Tuning a minibinder against an OmpR/PhoB-type domain

The target is an OmpR/PhoB-type domain-containing protein from the Terrabacteria group, and the sequence used here may be just one domain of it. Its binding site is made of helices and nearby loops, where charged side chains lie among aromatic and other uncharged ones.

Target sequence: MELDPAAREVHKAGKPVELTYKEFELLKLLFSRRGVALTRDEILQAVWDYDYTGETRTVDMHVKALRQKLGEDIITTVRGVGYKMV

Starting binder, 94 residues: SKFNKKFFGKDLEKSSKDLKKALAKAKSKKITFKDFKKDFEKNSKLMKFLKKAEKKSKNEIVKDYAHLTLNALKQEDPQDFISNLKQFIKALKQ

Here is the predicted structure of the unmutated complex.
Amino acid sequence: MELDPAAREVHKAGKPVELTYKEFELLKLLFSRRGVALTRDEILQAVWDYDYTGETRTVDMHVKALRQKLGEDIITTVRGVGYKMV
Amino acid sequence: SKFNKKFFGKDLEKSSKDLKKALAKAKSKKITFKDFKKDFEKNSKLMKFLKKAEKKSKNEIVKDYAHLTLNALKQEDPQDFISNLKQFIKALKQ
């Protein structure tokens, strides 16, 4: 996986992968914080507005989409905590 | 899918392009996304289709992007709305 934050581009095996705005923001956040497990609430606050009226499952929906598009190993679930990128 | 064919018919790709053009024109005329939201909610065909897909679609990807598109509209987030809508339409074509 090759991530270019400035260009808002991501490639898998040399091919561009189309992400939604929030899918890209979530990927960028986890990449910038590699090795750090972030809670769903921390992710919501950083990627969505804190007064976001949706549910924390919105984070799970975006992680699911990223795994489907970029591979199941791109994001690690840290049980009882949240998510990280290694 | 049957759901796609019933509500969009042959115009799915055209509707997506027309929506993108309308949003670009609204942006250039400095119309707020709040004003766009009002107009979009009055256009009950696509709005009703998104709500129906969110609740009734058997395709989980279609269902998820319908939900996220509606949520982005509610949050008045134009970039997120457009990008989720594109993914919703893409999922319908598959």

Every structure and outcome here is computed, and none has been confirmed by experiment.

The binder meets the target mainly through its fifth and sixth helices. Each trial mutates the template, meaning the best design so far, which is initially the starting binder. Residues belong to the binder unless identified as the target's.

Do Tyr65Met and Ser83Ala make a better or a worse binder? A far worse one is predicted, so the template stays. In the template, Tyr65 lies against target Thr20 and Glu23 and hydrogen-bonds to target Glu23 and Lys69, while Ser83 hydrogen-bonds to the backbone of target Tyr21. The variant cannot be placed reliably. Both mutations remove a bonding hydroxyl, and either loss could be responsible.

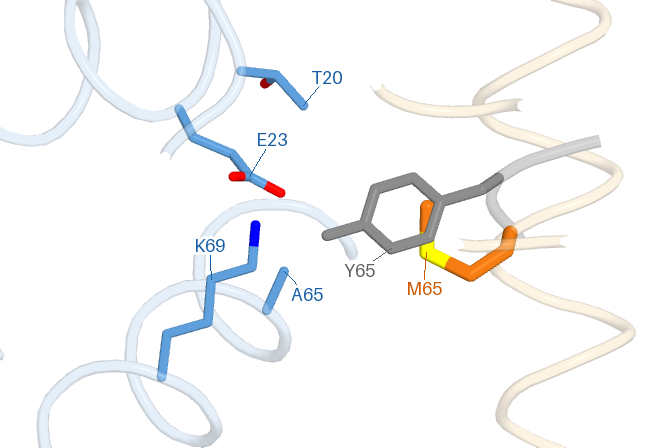
Tyr65Met with target Thr20, Glu23, Ala65 and Lys69, showing the old side chain in gray, the new in orange and target residues in blue. The close-ups each come from a single predicted structure, whose polar contacts are dashed; the description keeps to bonds found in a majority of the models.

Is the variant with Asp77Gln and Ser83His a gain or a loss for binding? It is a large predicted loss, and is set aside. Asp77, in a loop, forms a salt bridge with target Lys22 that neutral glutamine cannot keep. Ser83 sits close against target Thr20 and Tyr21, where a histidine ring may not fit. With no dependable model of the new complex, both explanations are inferences.

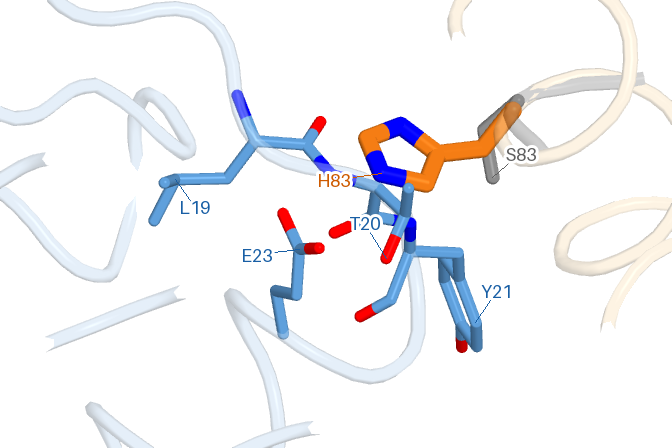
Ser83His, overlaid on the template's pose, with target Leu19, Thr20, Tyr21 and Glu23.

Do Glu60Arg and Leu68Val weaken or strengthen the binder's grip? They greatly weaken the modelled grip, leaving its position uncertain, and are dropped. Glu60 pairs with target Lys64, so arginine would turn an attraction into a repulsion. Leu68 rests on target Met61 and His62, which the shorter valine may struggle to reach.

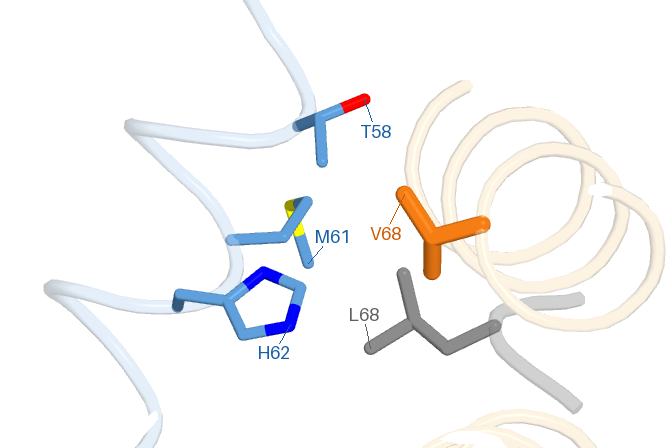
Leu68Val with target Thr58, Met61 and His62.

Is the variant with Tyr65Phe and Asp80Glu worse at binding than the template? Yes, it is predicted to be far worse, and the template stands. Phenylalanine keeps the ring of Tyr65 but lacks the hydroxyl for bonding to target Glu23 and Lys69. Glutamate keeps the charge of Asp80 but lengthens a side chain already touching target Lys22. Conservative as both look, no convincing bound arrangement emerges.

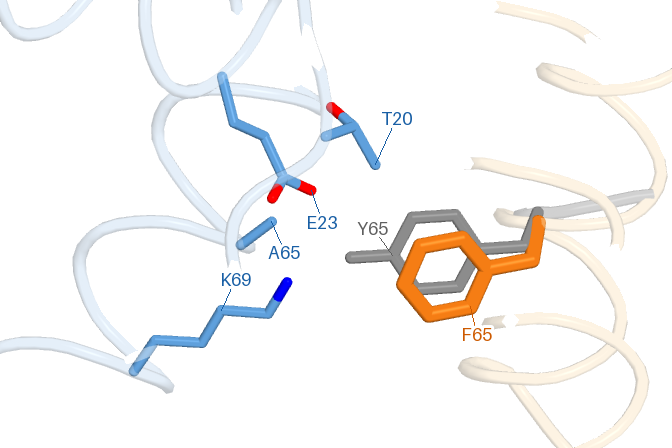
Tyr65Phe, overlaid on the template's pose, with target Thr20, Glu23, Ala65 and Lys69.

Consider Gln79Val with Gln87Asp: does binding drop? Yes, predicted binding drops steeply, and neither is kept. Gln79 leans on target Tyr21, while Gln87 touches target Thr20 and hydrogen-bonds to target Lys69. Both replacements are shorter, and aspartate would bring a negative charge near target Glu18 and Glu23. Lost reach or repulsion is plausible, though the variant's placement is too uncertain to tell.

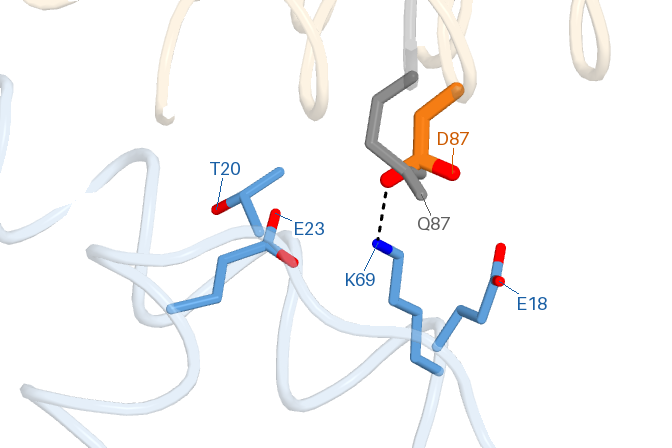
Gln87Asp with target Glu18, Thr20, Glu23 and Lys69.

Would Tyr65Phe and Gln75Tyr give a better or a worse binder? A much worse one, by prediction, so the template is unchanged. Gln75 lies against target Tyr52 and hydrogen-bonds to target Thr53, an arrangement that bulky tyrosine may disturb, although no trustworthy pose is available to check. Every variant so far without the Tyr65 hydroxyl fares badly, which suggests that it matters, but each carries a second mutation.

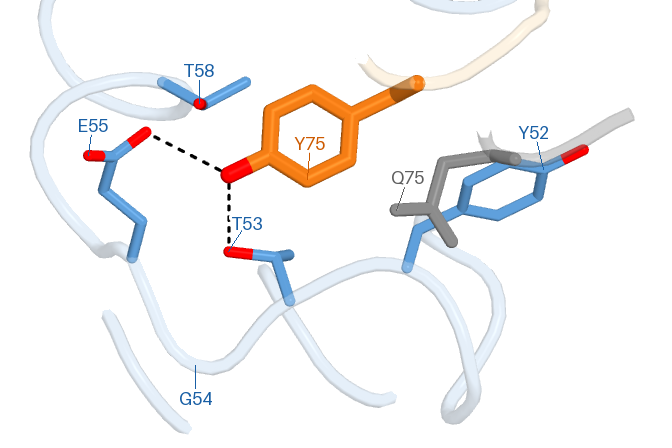
Gln75Tyr with target Tyr52, Thr53, Gly54, Glu55 and Thr58.

Do Gln75Asn and Ser83Lys amount to a gain or a loss? They bring a heavy loss in computed binding, with no well-defined complex, and are discarded. Asparagine may be too short to keep the Gln75 bond to target Thr53. Lysine puts a long, positive side chain where little Ser83 meets the target backbone, near target Lys22. Alanine, histidine and lysine all accompany large losses here, consistent with a need for a small hydrogen-bonding residue.

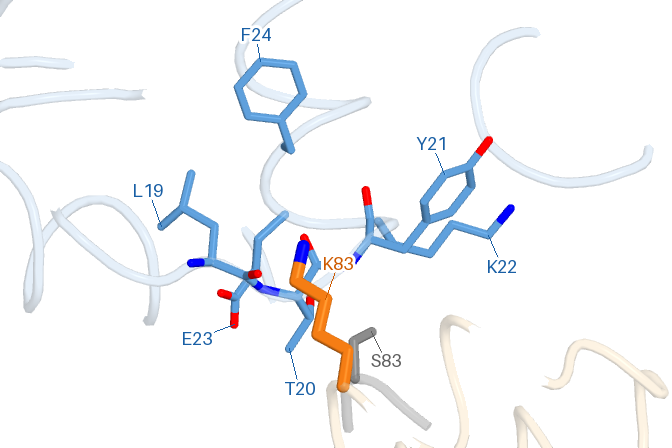
Ser83Lys, overlaid on the template's pose, with target Thr20, Tyr21, Lys22 and Glu23.

Do Leu68Ile and Gln75His weaken or strengthen the grip? They strengthen the predicted grip, and this variant becomes the template. Ile68 keeps leucine's contacts with target Met61 and His62. His75 still touches target Tyr52, but gives up the bond to target Thr53 for packing and a hydrogen bond with target Glu55. Asn71 also switches its hydrogen bond from target Tyr52 to target Glu55, and Gln87 gains one to target Glu18. A compact, polar ring may suit this target loop, though the credit cannot be divided between the mutations.

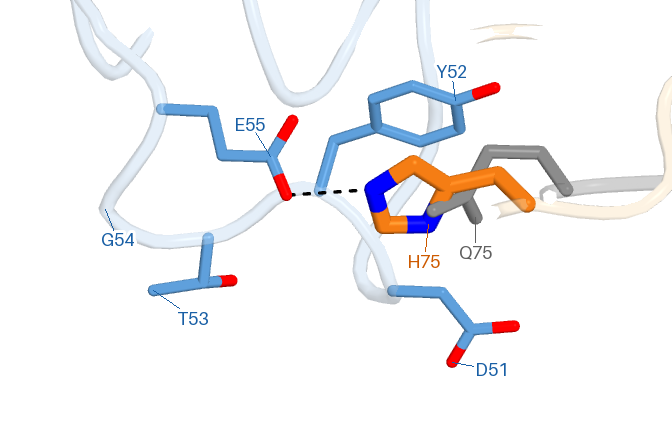
Gln75His with target Asp51, Tyr52, Thr53, Gly54 and Glu55.

Does the variant with Gln79Leu and Lys86Tyr bind worse than the new template? Yes, far worse in the prediction, and it goes no further. Tyrosine cannot keep the salt bridge from Lys86 to target Glu18, and leucine changes the shape and polarity of the side chain against target Tyr21. The lost charge pair is a plausible cause, but the variant has no reliable placement to confirm it.

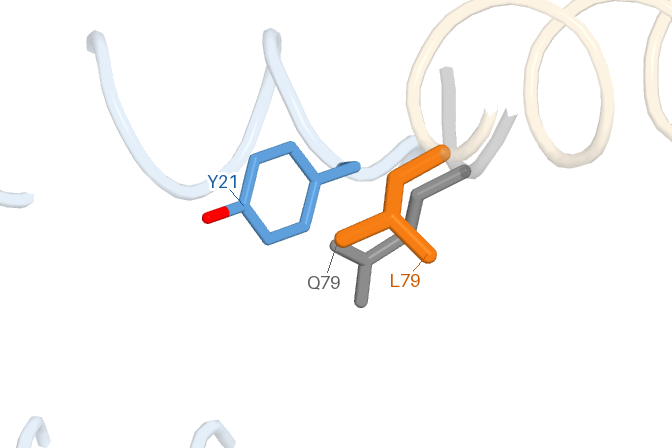
Gln79Leu with target Tyr21.

Take Lys58Glu with Pro78Ser: does binding drop? No, computed binding holds about steady, and the template is retained. Position 58 is in a loop and position 78 in the sixth helix, and neither touches the target consistently before or after. That is probably why a charge reversal and the loss of a proline matter so little.

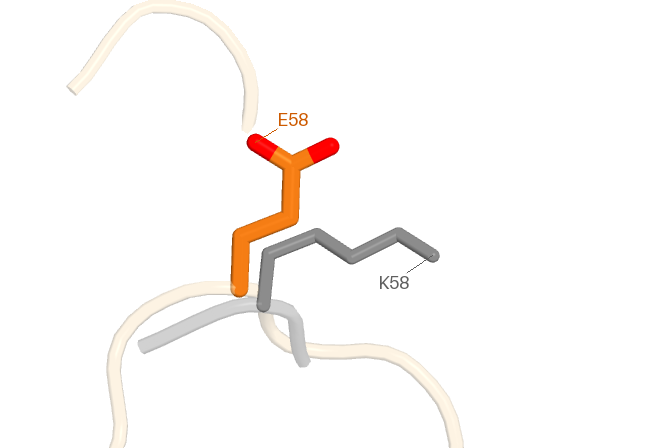
Lys58Glu, with no target residue near enough to draw.

Do Ser57Ala and Ile61Phe make a better or a worse binder? A better one is predicted, and both enter the template. Ile61, in the fifth helix, only grazes target Gln68, whereas Phe61 settles against both target Lys64 and Gln68. Loop position 57 has no lasting contact either way. The ring covering the carbon stems of those polar side chains is the likelier explanation, though it is not tested alone. The gain comes despite Ile68 losing touch with target Met61, and Asn84 with target Thr20.

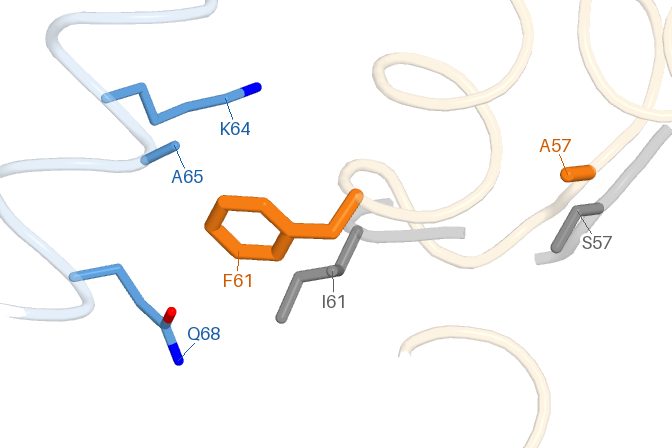
Ile61Phe and Ser57Ala with target Lys64, Ala65 and Gln68.

Is the variant with Asp64Thr and Asn71Asp a gain or a loss for binding? It is a large modelled loss, and is rejected. Asp64 packs against target Met61 and forms a salt bridge with target Lys64, while Thr64 hardly reaches either. Asp71 bonds to target Tyr52 and Thr58 in place of target Glu55, whose charge may repel it. His75 also loses its bond to that glutamate, and Phe61 its contact with target Lys64, so the disturbance appears to spread.

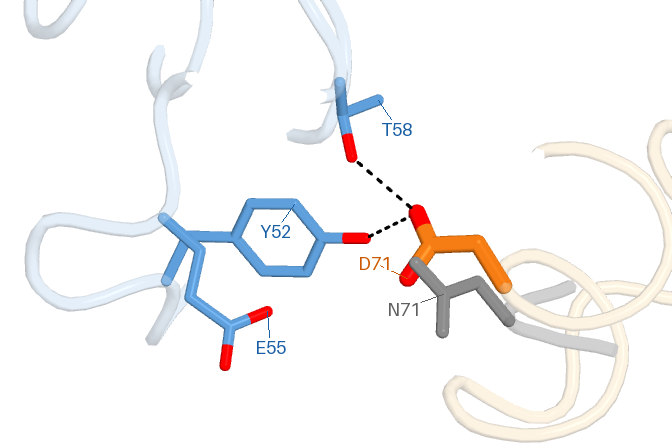
Asn71Asp with target Tyr52, Glu55 and Thr58.

Do Lys20Glu and Ala91Glu weaken or strengthen the hold on the target? They strengthen the computed hold, and both are carried forward. Neither position 20, in the second helix, nor position 91, in the sixth, makes persistent contact before or after, and Tyr65 even loses its hydrogen bond to target Lys69. The contacts do not explain this gain. Reducing the positive charge of a lysine-rich binder might help, but that is conjecture.

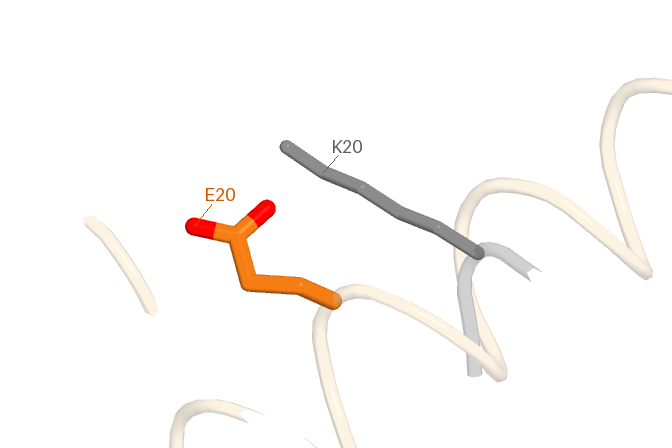
Lys20Glu, with the old binder overlaid on the new pose and no target residue near enough to draw.

Is the variant with Phe61Trp and Asp77Ala worse at binding than the template? Yes, it is predicted to be worse, so the template stays. Trp61 covers target Lys64, Ala65 and Gln68, as Phe61 now does. Ala77 loses the salt bridge to target Lys22, and Asp80 takes up a bridge to that lysine. The substitute may compensate only partly, or the larger ring may fit less well.

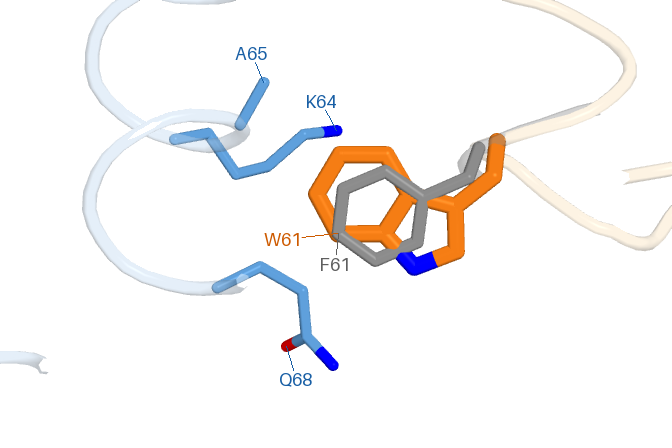
Phe61Trp with target Lys64, Ala65 and Gln68.

Judge Tyr65Glu with His75Tyr: does binding drop? Yes, predicted binding drops, and neither is adopted. Where Tyr65 hydrogen-bonds to target Glu23, Glu65 confronts it with a like charge. Tyr75 loses histidine's packing against target Tyr52 and only brushes target Gly54. Ile68 regains contact with target Met61, which apparently does not make up the difference.

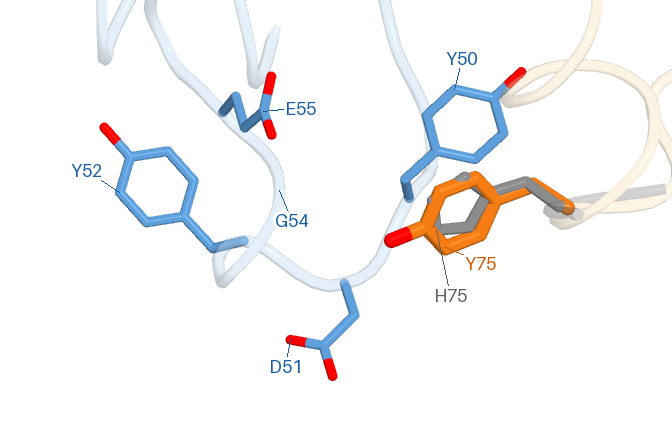
His75Tyr with target Tyr50, Asp51, Tyr52, Gly54 and Glu55.

Would Asp64Ser and Gln79Glu yield a better or a worse binder? A far worse one is predicted, leaving the template as it is. Ser64 still touches target Met61 but has no salt bridge to target Lys64, and Glu79 keeps little of glutamine's contact with target Tyr21. Threonine and serine at position 64 both lose that bridge and both accompany large losses, which points to the charge without isolating it.

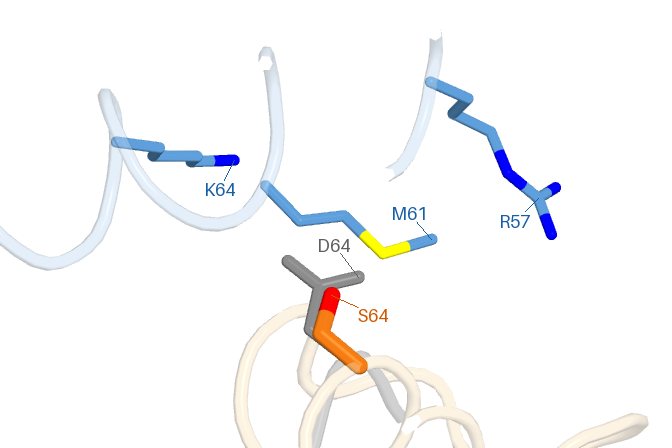
Asp64Ser with target Arg57, Met61 and Lys64.

Are Phe61Tyr and Lys86Glu a gain or a loss for binding? They are a large predicted loss, and are not kept. Tyr61 stays against target Lys64 and Gln68 but loses target Ala65. Glu86 has no stable target contact, whereas Lys86 pairs with target Glu18. Losing that attraction would also fit the earlier Lys86Tyr result, though the added hydroxyl at position 61 may contribute.

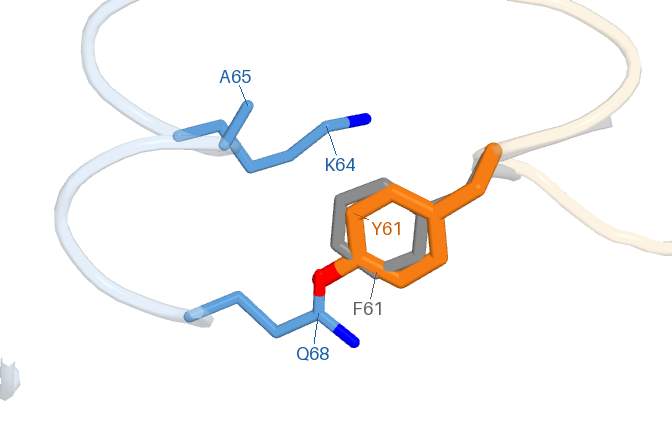
Phe61Tyr with target Lys64, Ala65 and Gln68.

The best design overall carries Lys20Glu, Ser57Ala, Ile61Phe, Leu68Ile, Gln75His and Ala91Glu. It is predicted to bind far better than the starting binder, and its interface is modelled with confidence.

Final sequence: SKFNKKFFGKDLEKSSKDLEKALAKAKSKKITFKDFKKDFEKNSKLMKFLKKAEKKAKNEFVKDYAHITLNALKHEDPQDFISNLKQFIKELKQ

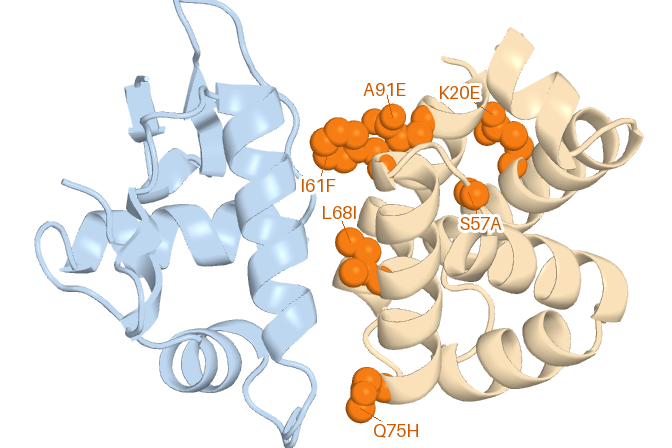
The whole final complex, with the target in pale blue, the binder in pale orange and side chains that differ from the start as orange spheres.

Because the mutations come in pairs, preferences at single positions are inferred. Along the fifth helix, the predictions favor acidic Glu60 and Asp64 facing target Lys64, with a plain phenyl ring at position 61 over target Lys64, Ala65 and Gln68. They favor Tyr65 bonding to target Glu23, with His67 and Ile68 against target Met61 and His62, respectively. At the target loop, they favor neutral Asn71 bonding to target Glu55 and compact His75 against target Tyr52.

Beyond that helix, the favored design keeps acidic Asp77 and Asp80 by target Lys22, Gln79 on target Tyr21, small Ser83 bonding to that tyrosine's backbone, positive Lys86 opposite target Glu18, and Gln87 reaching target Thr20 and Lys69. Glutamates at positions 20 and 91 are favored together, for reasons that remain unclear. The predictions argue against breaking the salt bridges, bringing like charges together, placing tyrosine at position 75, and giving up the hydroxyls of Tyr65 and Ser83.